User: The target is an AraC effector-binding domain-containing protein from Jeotgalibacillus, possibly just one domain of it. What site does this minibinder cover?

Target: MNVTIENATFHLIGLTGKSLFKDFGHEVPSLASRFLRRISEIPVHTGVEAGIYEPYNPNKVHGLFHVGILTEKKPSFVPDGLTMIEVSGRYAVGTGKMSSISEVHQQLNDWITSKGHIRSDKDYIIETYHPEPDGERVTIYLPLQLRN

Starting binder: MEEILELFKKLRELVEEFLDAMEERMEEAKNSEVKEFIEEKKEEFKEAFDDIVSRFEELPNVDDEEFEELYEEIKNLYNDIRLARRSIHYYFFQ

This is the structural model for those sequences.
């Protein structure tokens, strides 16, 4: 898997949730499903869905998460009951098939460590989901701790 | 008709892939809470898919309303599974 370091900015229209970290597996897809029922209210977007997640931190039991659709620019308005999130950072970036999402995470973490980088333990993790004729491809953005 | 056949084929492939992946995750799970969650999702999606299969087999003999309802249910289950797959990995890589 090729890994790159990128500075990136994301604009997402979607929904925000907060739950115990242990409940993300249930709560995140539930919120994403609610968002998808309203996607027709957003006429201009990239077609790329995303999840934006607080990383696990042993000093916290709850985390924020955002689910929605990416836009290329900051939107001029947001439908009632939806929200806009802008997130920027420096990331280690890897891509793979959705069937291999766990392997992409593992290889990214191994790569970060092997290159002497440090993962941020407070900045958002970003996953972007790209439709393909035979399934979905996922791109994972793991935030890096500033070294200097 | 061709659109619903194509969507059903995609759903079947996704269900098979999901169930296989969950068997692997079940073997890797370290605590009962994660195992229970995985088993719950496997049962939920398998039961929903089996219902769709039996109704899909009736397609030549259903009215337009039932056809549209089945099409929407196939699409909804497809989305539910792909969304669940996105999130389940967090139990293993938090």
């Amino acid at each position: 898997m090729n890994v790159t370091i990128e500075n990136a900015t994301f604009h997402l229209i979607g929904l925000t949730g907060k739950s115990l970290f242990k409940d993300f597996g249930h709560e995140v897809p539930s919120l994403a499903s609610r968002f998808l029922r309203r996607i027709s209210e957003i006429p201009v977007h990239t077609g790329v869905e995303a999840g934006i997640y607080e990383p696990y931190n042993p000093n916290k039991v709850h985390g924020l998460f955002h689910v929605g659709i990416l836009t290329e620019k900051k939107p001029s308005f947001v439908p009632d009951g939806l929200t806009m999130i802008e997130v920027s950072g420096r990331y280690a970036v890897g891509t793979g098939k959705m069937s291999s999402i766990s392997e992409v995470h593992q290889q990214l973490n191994d790569w970060i460590t092997s290159k002497g980088h440090i993962r941020s333990d407070k900045d958002y993790i970003i996953e972007t989901y790209h439709p393909e004729p035979d399934g979905e491809r996922v791109t994972i953005y793991l935030p890096l701790q500033l070294r200097n | 008709m061709e659109e619903i056949l194509e969507l059903f084929k995609k759903l079947r492939e996704l269900v098979e892939e999901f169930l296989d992946a969950m068997e692997e995750r079940m073997e890797e799970a370290k605590n009962s809470e994660v195992k229970e969650f995985i088993e719950e999702k496997k049962e939920e999606f398998k039961e929903a898919f089996d219902d769709i299969v039996s109704r899909f087999e009736e397609l030549p003999n259903v009215d337009d309303e039932e056809f549209e309802e089945l099409y929407e249910e196939i699409k909804n289950l497809y989305n539910d599974i792909r969304l669940a797959r996105r999130s389940i990995h967090y139990y293993f890589f938090q």

Model: The site spans target helices carrying Gly25, Pro29, Leu36 and His105, and strands carrying Glu49, Tyr53, Glu127 and Glu136. The binder meets it mainly through its third helix. All structures and binding effects here are computed, and none are measured.

User: The binder's Tyr90 packs against and hydrogen-bonds to target Tyr53, and also bonds to Glu127. Is Tyr90 to Phe something I'd regret ordering?

Model: No, predicted binding improves, and this variant becomes the running best. Phe90 lies against target Phe24, Gly25, Val28 and Tyr53. Losing the hydroxyl probably lets the ring settle into this largely nonpolar patch.

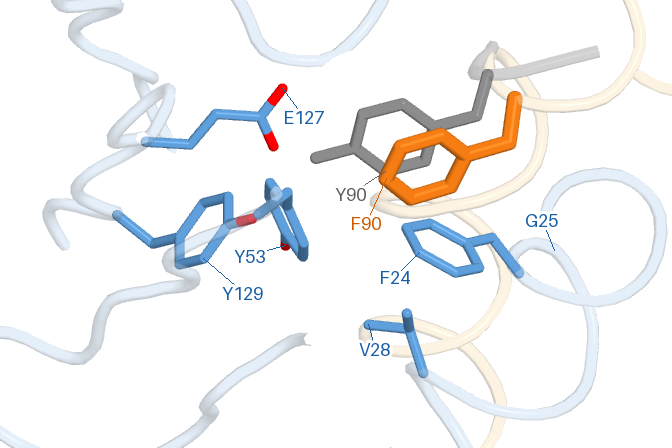
Tyr90 to Phe near target Phe24, Val28, Tyr53 and Glu127, with the old side chain gray, the new orange and the target blue. Here and below, any dashes link polar atoms that lie close in one sampled model; the text counts only contacts that most of the models share.

User: Binder Arg82 forms salt bridges with target Glu49 and Glu136, and Ala84 grazes Pro29. Do Arg82 to Leu, Ala84 to Ser and Phe90 to Val together weaken or strengthen association?

Model: They weaken it greatly in the model, and the binder shifts. Leu82 merely touches Glu136, Ser84 still grazes Pro29, and Val90 loses Gly25 and Val28. The missing charge and ring are both plausible causes.

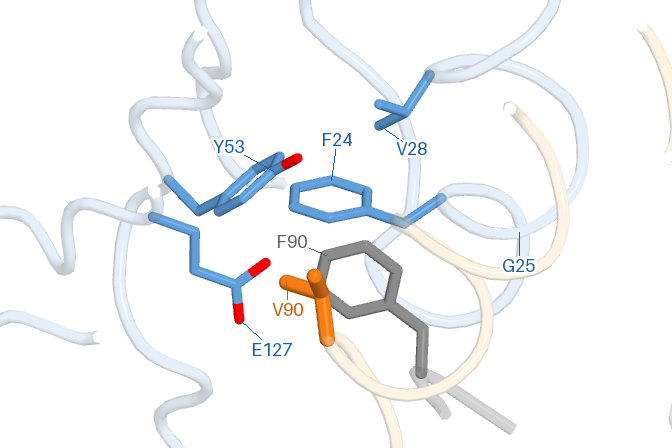
Phe90 to Val beside target Phe24, Gly25, Val28 and Tyr53.

User: Binder Glu58, in the second helix, has no stable target contact. Is Glu58 to Gly likely to strengthen binding?

Model: No, it is predicted to be neutral, so it isn't kept. Glycine makes no contact either.

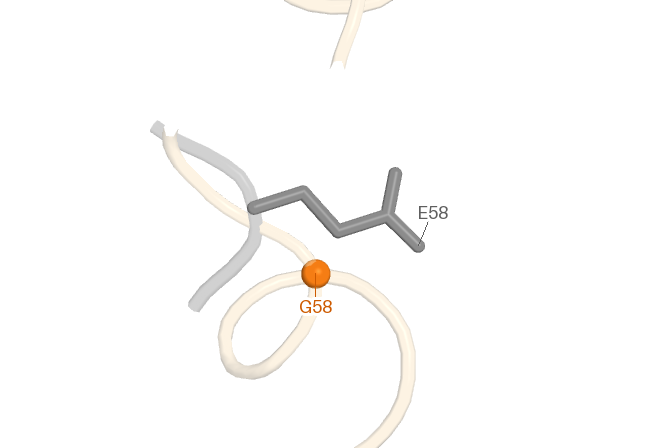
Glu58 to Gly, with no target residue close enough to draw.

User: Binder Ser87 rests on target Gly25 and Pro29, while His89 touches Ile101 and His105 and hydrogen-bonds to Glu127. Does Ser87 to Ala with His89 to Arg improve binding?

Model: Yes, by prediction, and both carry forward. The packing partners stay the same, but Arg89 makes a salt bridge with Glu127. Charge pairing may help, as may alanine's nonpolar, helix-favoring character; the pair doesn't separate them.

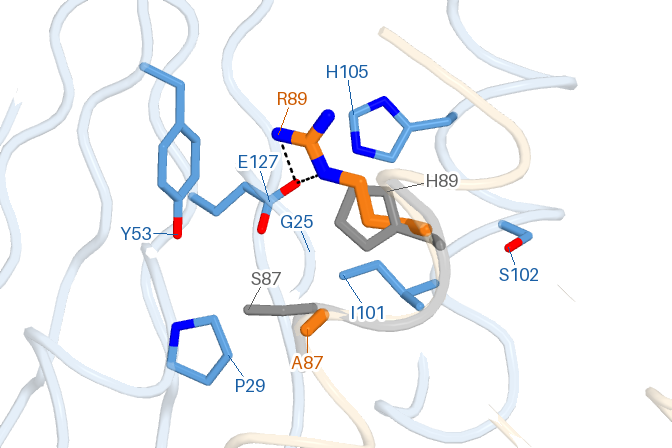
Ser87 to Ala and His89 to Arg near target Gly25, Pro29, Ile101, His105 and Glu127.

User: Binder Arg82 still pairs with its glutamates, and Phe93, just past the helix, contacts target Ser102, His105 and Gln106. Would I regret Arg82 to Gln with Phe93 to Trp?

Model: Probably; computed binding gets much worse and the pose moves. Gln82 has no lasting contact, and Trp93 only brushes target Arg119. Lost charge, added bulk or both could be responsible.

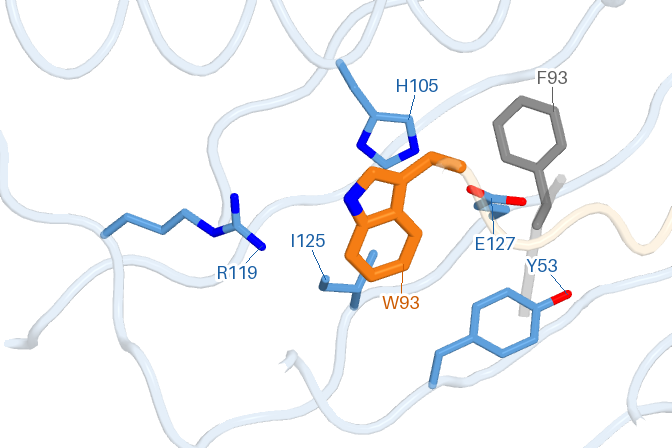
Phe93 to Trp near target His105 and Arg119, with the earlier binder overlaid on the variant's pose.

User: Binder Leu83 covers target Pro29, Ala32, Ser33 and Leu36, and Arg89 pairs with Glu127. Does Leu83 to Phe with Arg89 to Lys weaken or strengthen association?

Model: Neither, in the model, so the running best stands. Phe83 covers the same residues and Lys89 keeps the salt bridge, suggesting that each can do its predecessor's job.

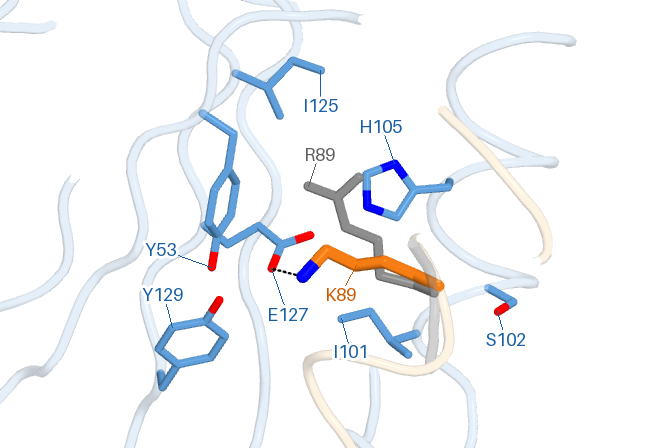
Arg89 to Lys beside target Ile101, His105 and Glu127.

User: Binder Tyr91 lies on target Gly25 and hydrogen-bonds to His26. Is Tyr91 to Gln, with the salt-bridging Arg82 to His, likely to strengthen binding?

Model: No, it is predicted to weaken it sharply. No reliable arrangement emerges, so new contacts can't be read. Histidine is shorter than arginine and mostly uncharged, and glutamine lacks the ring; either could matter.

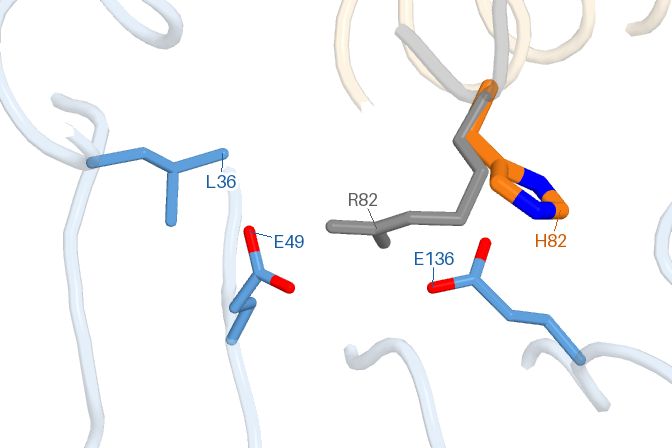
Arg82 to His near target Leu36, Glu49 and Glu136, overlaid on the running best's pose.

User: Binder Glu68, early in the third helix, has no regular target partner. Does Glu68 to Lys improve binding?

Model: No, the prediction is roughly neutral, and it is set aside. Lys68 finds no partner either, so the charge seems unimportant here.

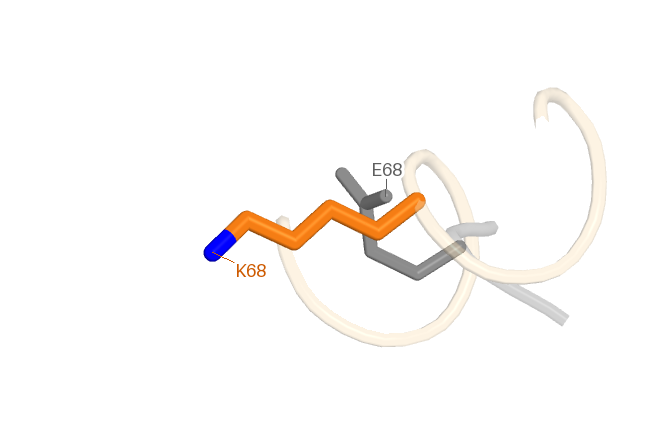
Glu68 to Lys, with no target residue within drawing range.

User: Binder Glu40 skims target His26, Ala87 sits on Gly25 and Pro29, and Phe90 fills the Phe24 patch. Would I regret Glu40 to Gln, Ala87 to Arg and Phe90 to Ile?

Model: Probably; modelled binding falls steeply. The binder repositions: Gln40 loses contact, Ile90 moves to target Ile101 and His105, and Arg87 pairs with Glu127 in place of Arg89. A long side chain at 87 may crowd the helix out of position, though losing the ring could also contribute.

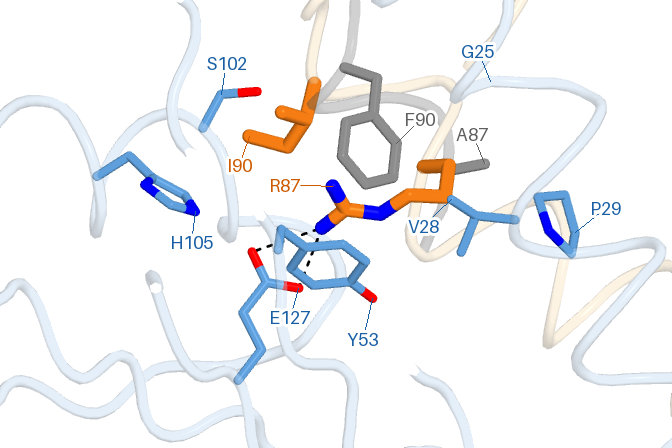
Ala87 to Arg and Phe90 to Ile among target Gly25, Pro29, Tyr53, His105 and Glu127.

User: Binder Arg85 leans on target Met98, Leu83 spans Pro29 to Leu36, and Glu58 touches nothing steadily. Do Glu58 to Gly, Leu83 to Val and Arg85 to Ala weaken or strengthen association?

Model: They strengthen it in the prediction, and all three join the running best. Val83 keeps only Pro29 and Ala32, Ala85 hardly reaches Met98, and binder Asp80 gains a salt bridge with target Arg37. Gly58, still without contact, was neutral alone, so the smaller side chains may be letting the helix seat better.

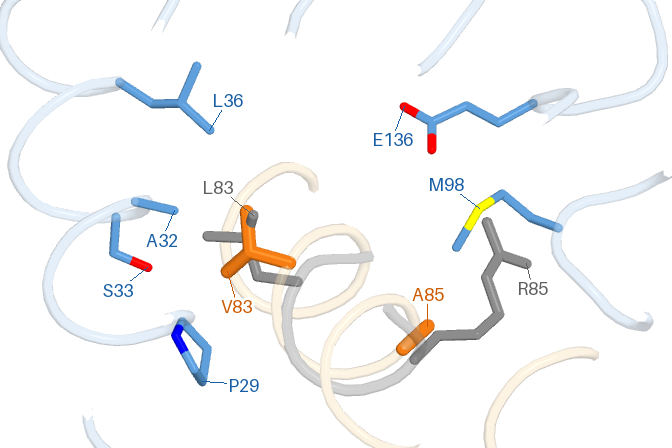
Leu83 to Val and Arg85 to Ala near target Pro29, Ala32 and Met98.

User: Binder Glu69 has no steady contact, and Ala84 only grazes target Pro29. Is Glu69 to Lys with Ala84 to Met likely to strengthen binding?

Model: Yes, that is the prediction, and both are kept. Met84 packs against Pro29, while Lys69 stays clear. Binder Arg25 also hydrogen-bonds to target Ser102, and Tyr91 to the His26 backbone. Fuller cover of the proline is a plausible reason, though neither replacement is tested alone.

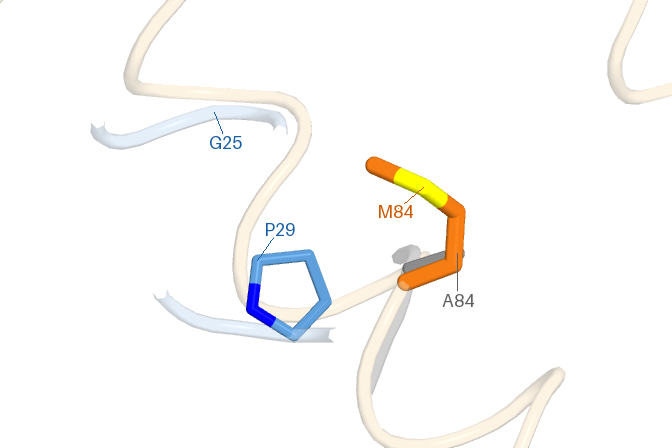
Ala84 to Met beside target Gly25 and Pro29.

User: Binder Asn61 is in a loop, without stable target contact. Does Asn61 to Lys improve binding?

Model: No, predicted binding gets worse. Lys61 makes no contact, and binder Gln94 loses its packing on target Phe21. The contacts don't explain this distant effect.

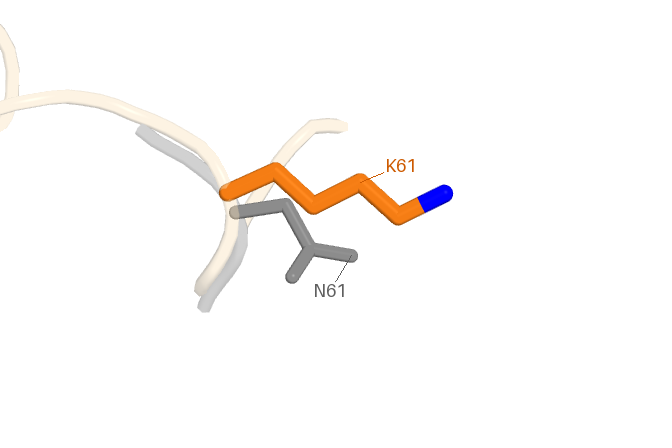
Asn61 to Lys, with no target residue near enough to show.

User: Binder Asn79 touches target Leu36. Arg86 packs against Met98 and Tyr129 and pairs with Glu49 and Glu136. Gln94 meets Tyr56 and Phe21, bonding to the latter's backbone. Would I regret Asn79 to Trp, Arg86 to Val and Gln94 to Tyr?

Model: Probably; the computed result is far worse, with no trustworthy pose. Valine can't supply arginine's reach or charge, but the added aromatic bulk may share the blame.

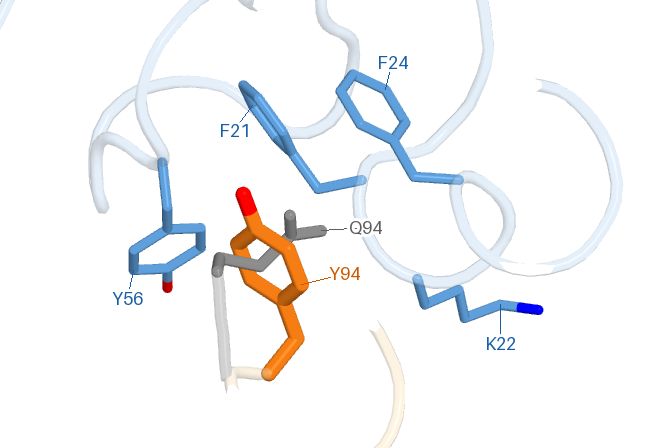
Gln94 to Tyr near target Phe21 and Tyr56, overlaid on the running best's pose.

User: Binder Glu17, in the first helix, and Tyr78, in the third, currently lack steady target contacts. Does Glu17 to Leu with Tyr78 to Met weaken or strengthen association?

Model: It weakens it in the model. Leu17 just brushes target Asp134 and Gly135, and Met78 finds no partner. The contacts offer no clear cause.

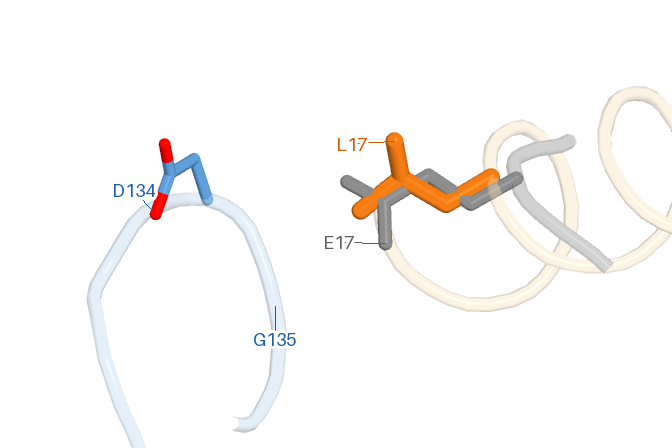
Glu17 to Leu near target Asp134 and Gly135.

User: Binder Val83 sits on target Pro29 and Ala32, and Tyr91 on Gly25, bonded to the His26 backbone. Is Val83 to Tyr with Tyr91 to Thr likely to strengthen binding?

Model: No, a large loss is predicted, and no dependable pose forms. Phenylalanine was tolerated at 83 in an earlier design, so suspicion leans toward losing Tyr91, without ruling out Tyr83.

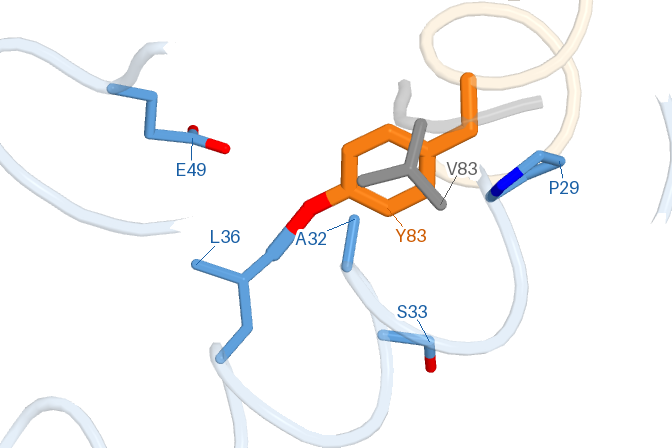
Val83 to Tyr near target Pro29, Ala32 and Leu36, overlaid on the running best's pose.

User: Does Val83 to Ala alone, trimming that contact with Pro29 and Ala32, improve binding?

Model: No, it makes predicted binding worse. Ala83 reaches only Pro29, and binder Arg25 loses its bond to target Ser102. Alanine is probably too small for this spot.

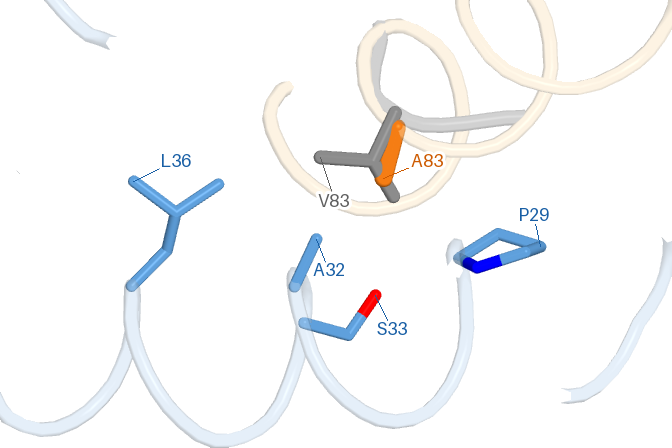
Val83 to Ala beside target Pro29 and Ala32.

User: Which design comes out best, and what does this target want?

Model: The best carries Gly58, Lys69, Val83, Met84, Ala85, Ala87, Arg89 and Phe90. It has a confidently modelled interface and is predicted to bind far better than the start.

Final binder: MEEILELFKKLRELVEEFLDAMEERMEEAKNSEVKEFIEEKKEEFKEAFDDIVSRFEGLPNVDDEEFEKLYEEIKNLYNDIRVMARAIRFYFFQ

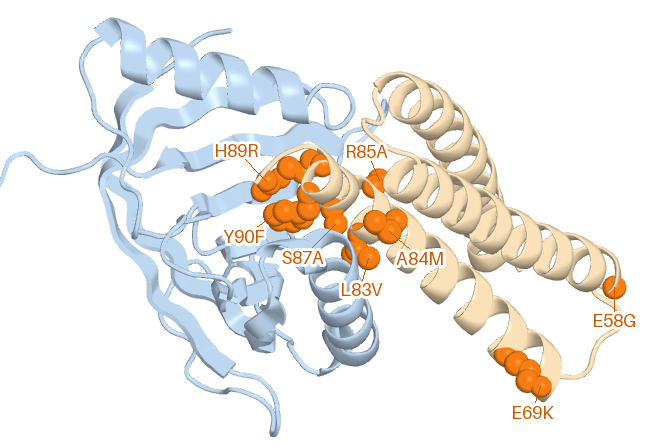
The final complex, with the target pale blue, the binder pale orange and side chains that differ from the start as orange spheres.

The predictions favor a third helix that combines positive charge with nonpolar packing. They favor binder arginines at 82 and 86 facing target Glu49 and Glu136, and arginine or lysine at 89 facing Glu127. Position 90 does best with phenylalanine against target Phe24, Val28 and Tyr53.

Around target Pro29, they favor a small residue at binder position 87, methionine at 84 and a nonpolar side chain larger than alanine at 83. Binder Tyr91 over target Gly25, Phe93 by His105 and Asp80 opposite Arg37 appear worth keeping.

They argue against removing the charge at 82 or 86, losing the ring at 90 or 91, and adding bulk at 87, though each warning rests on combined replacements.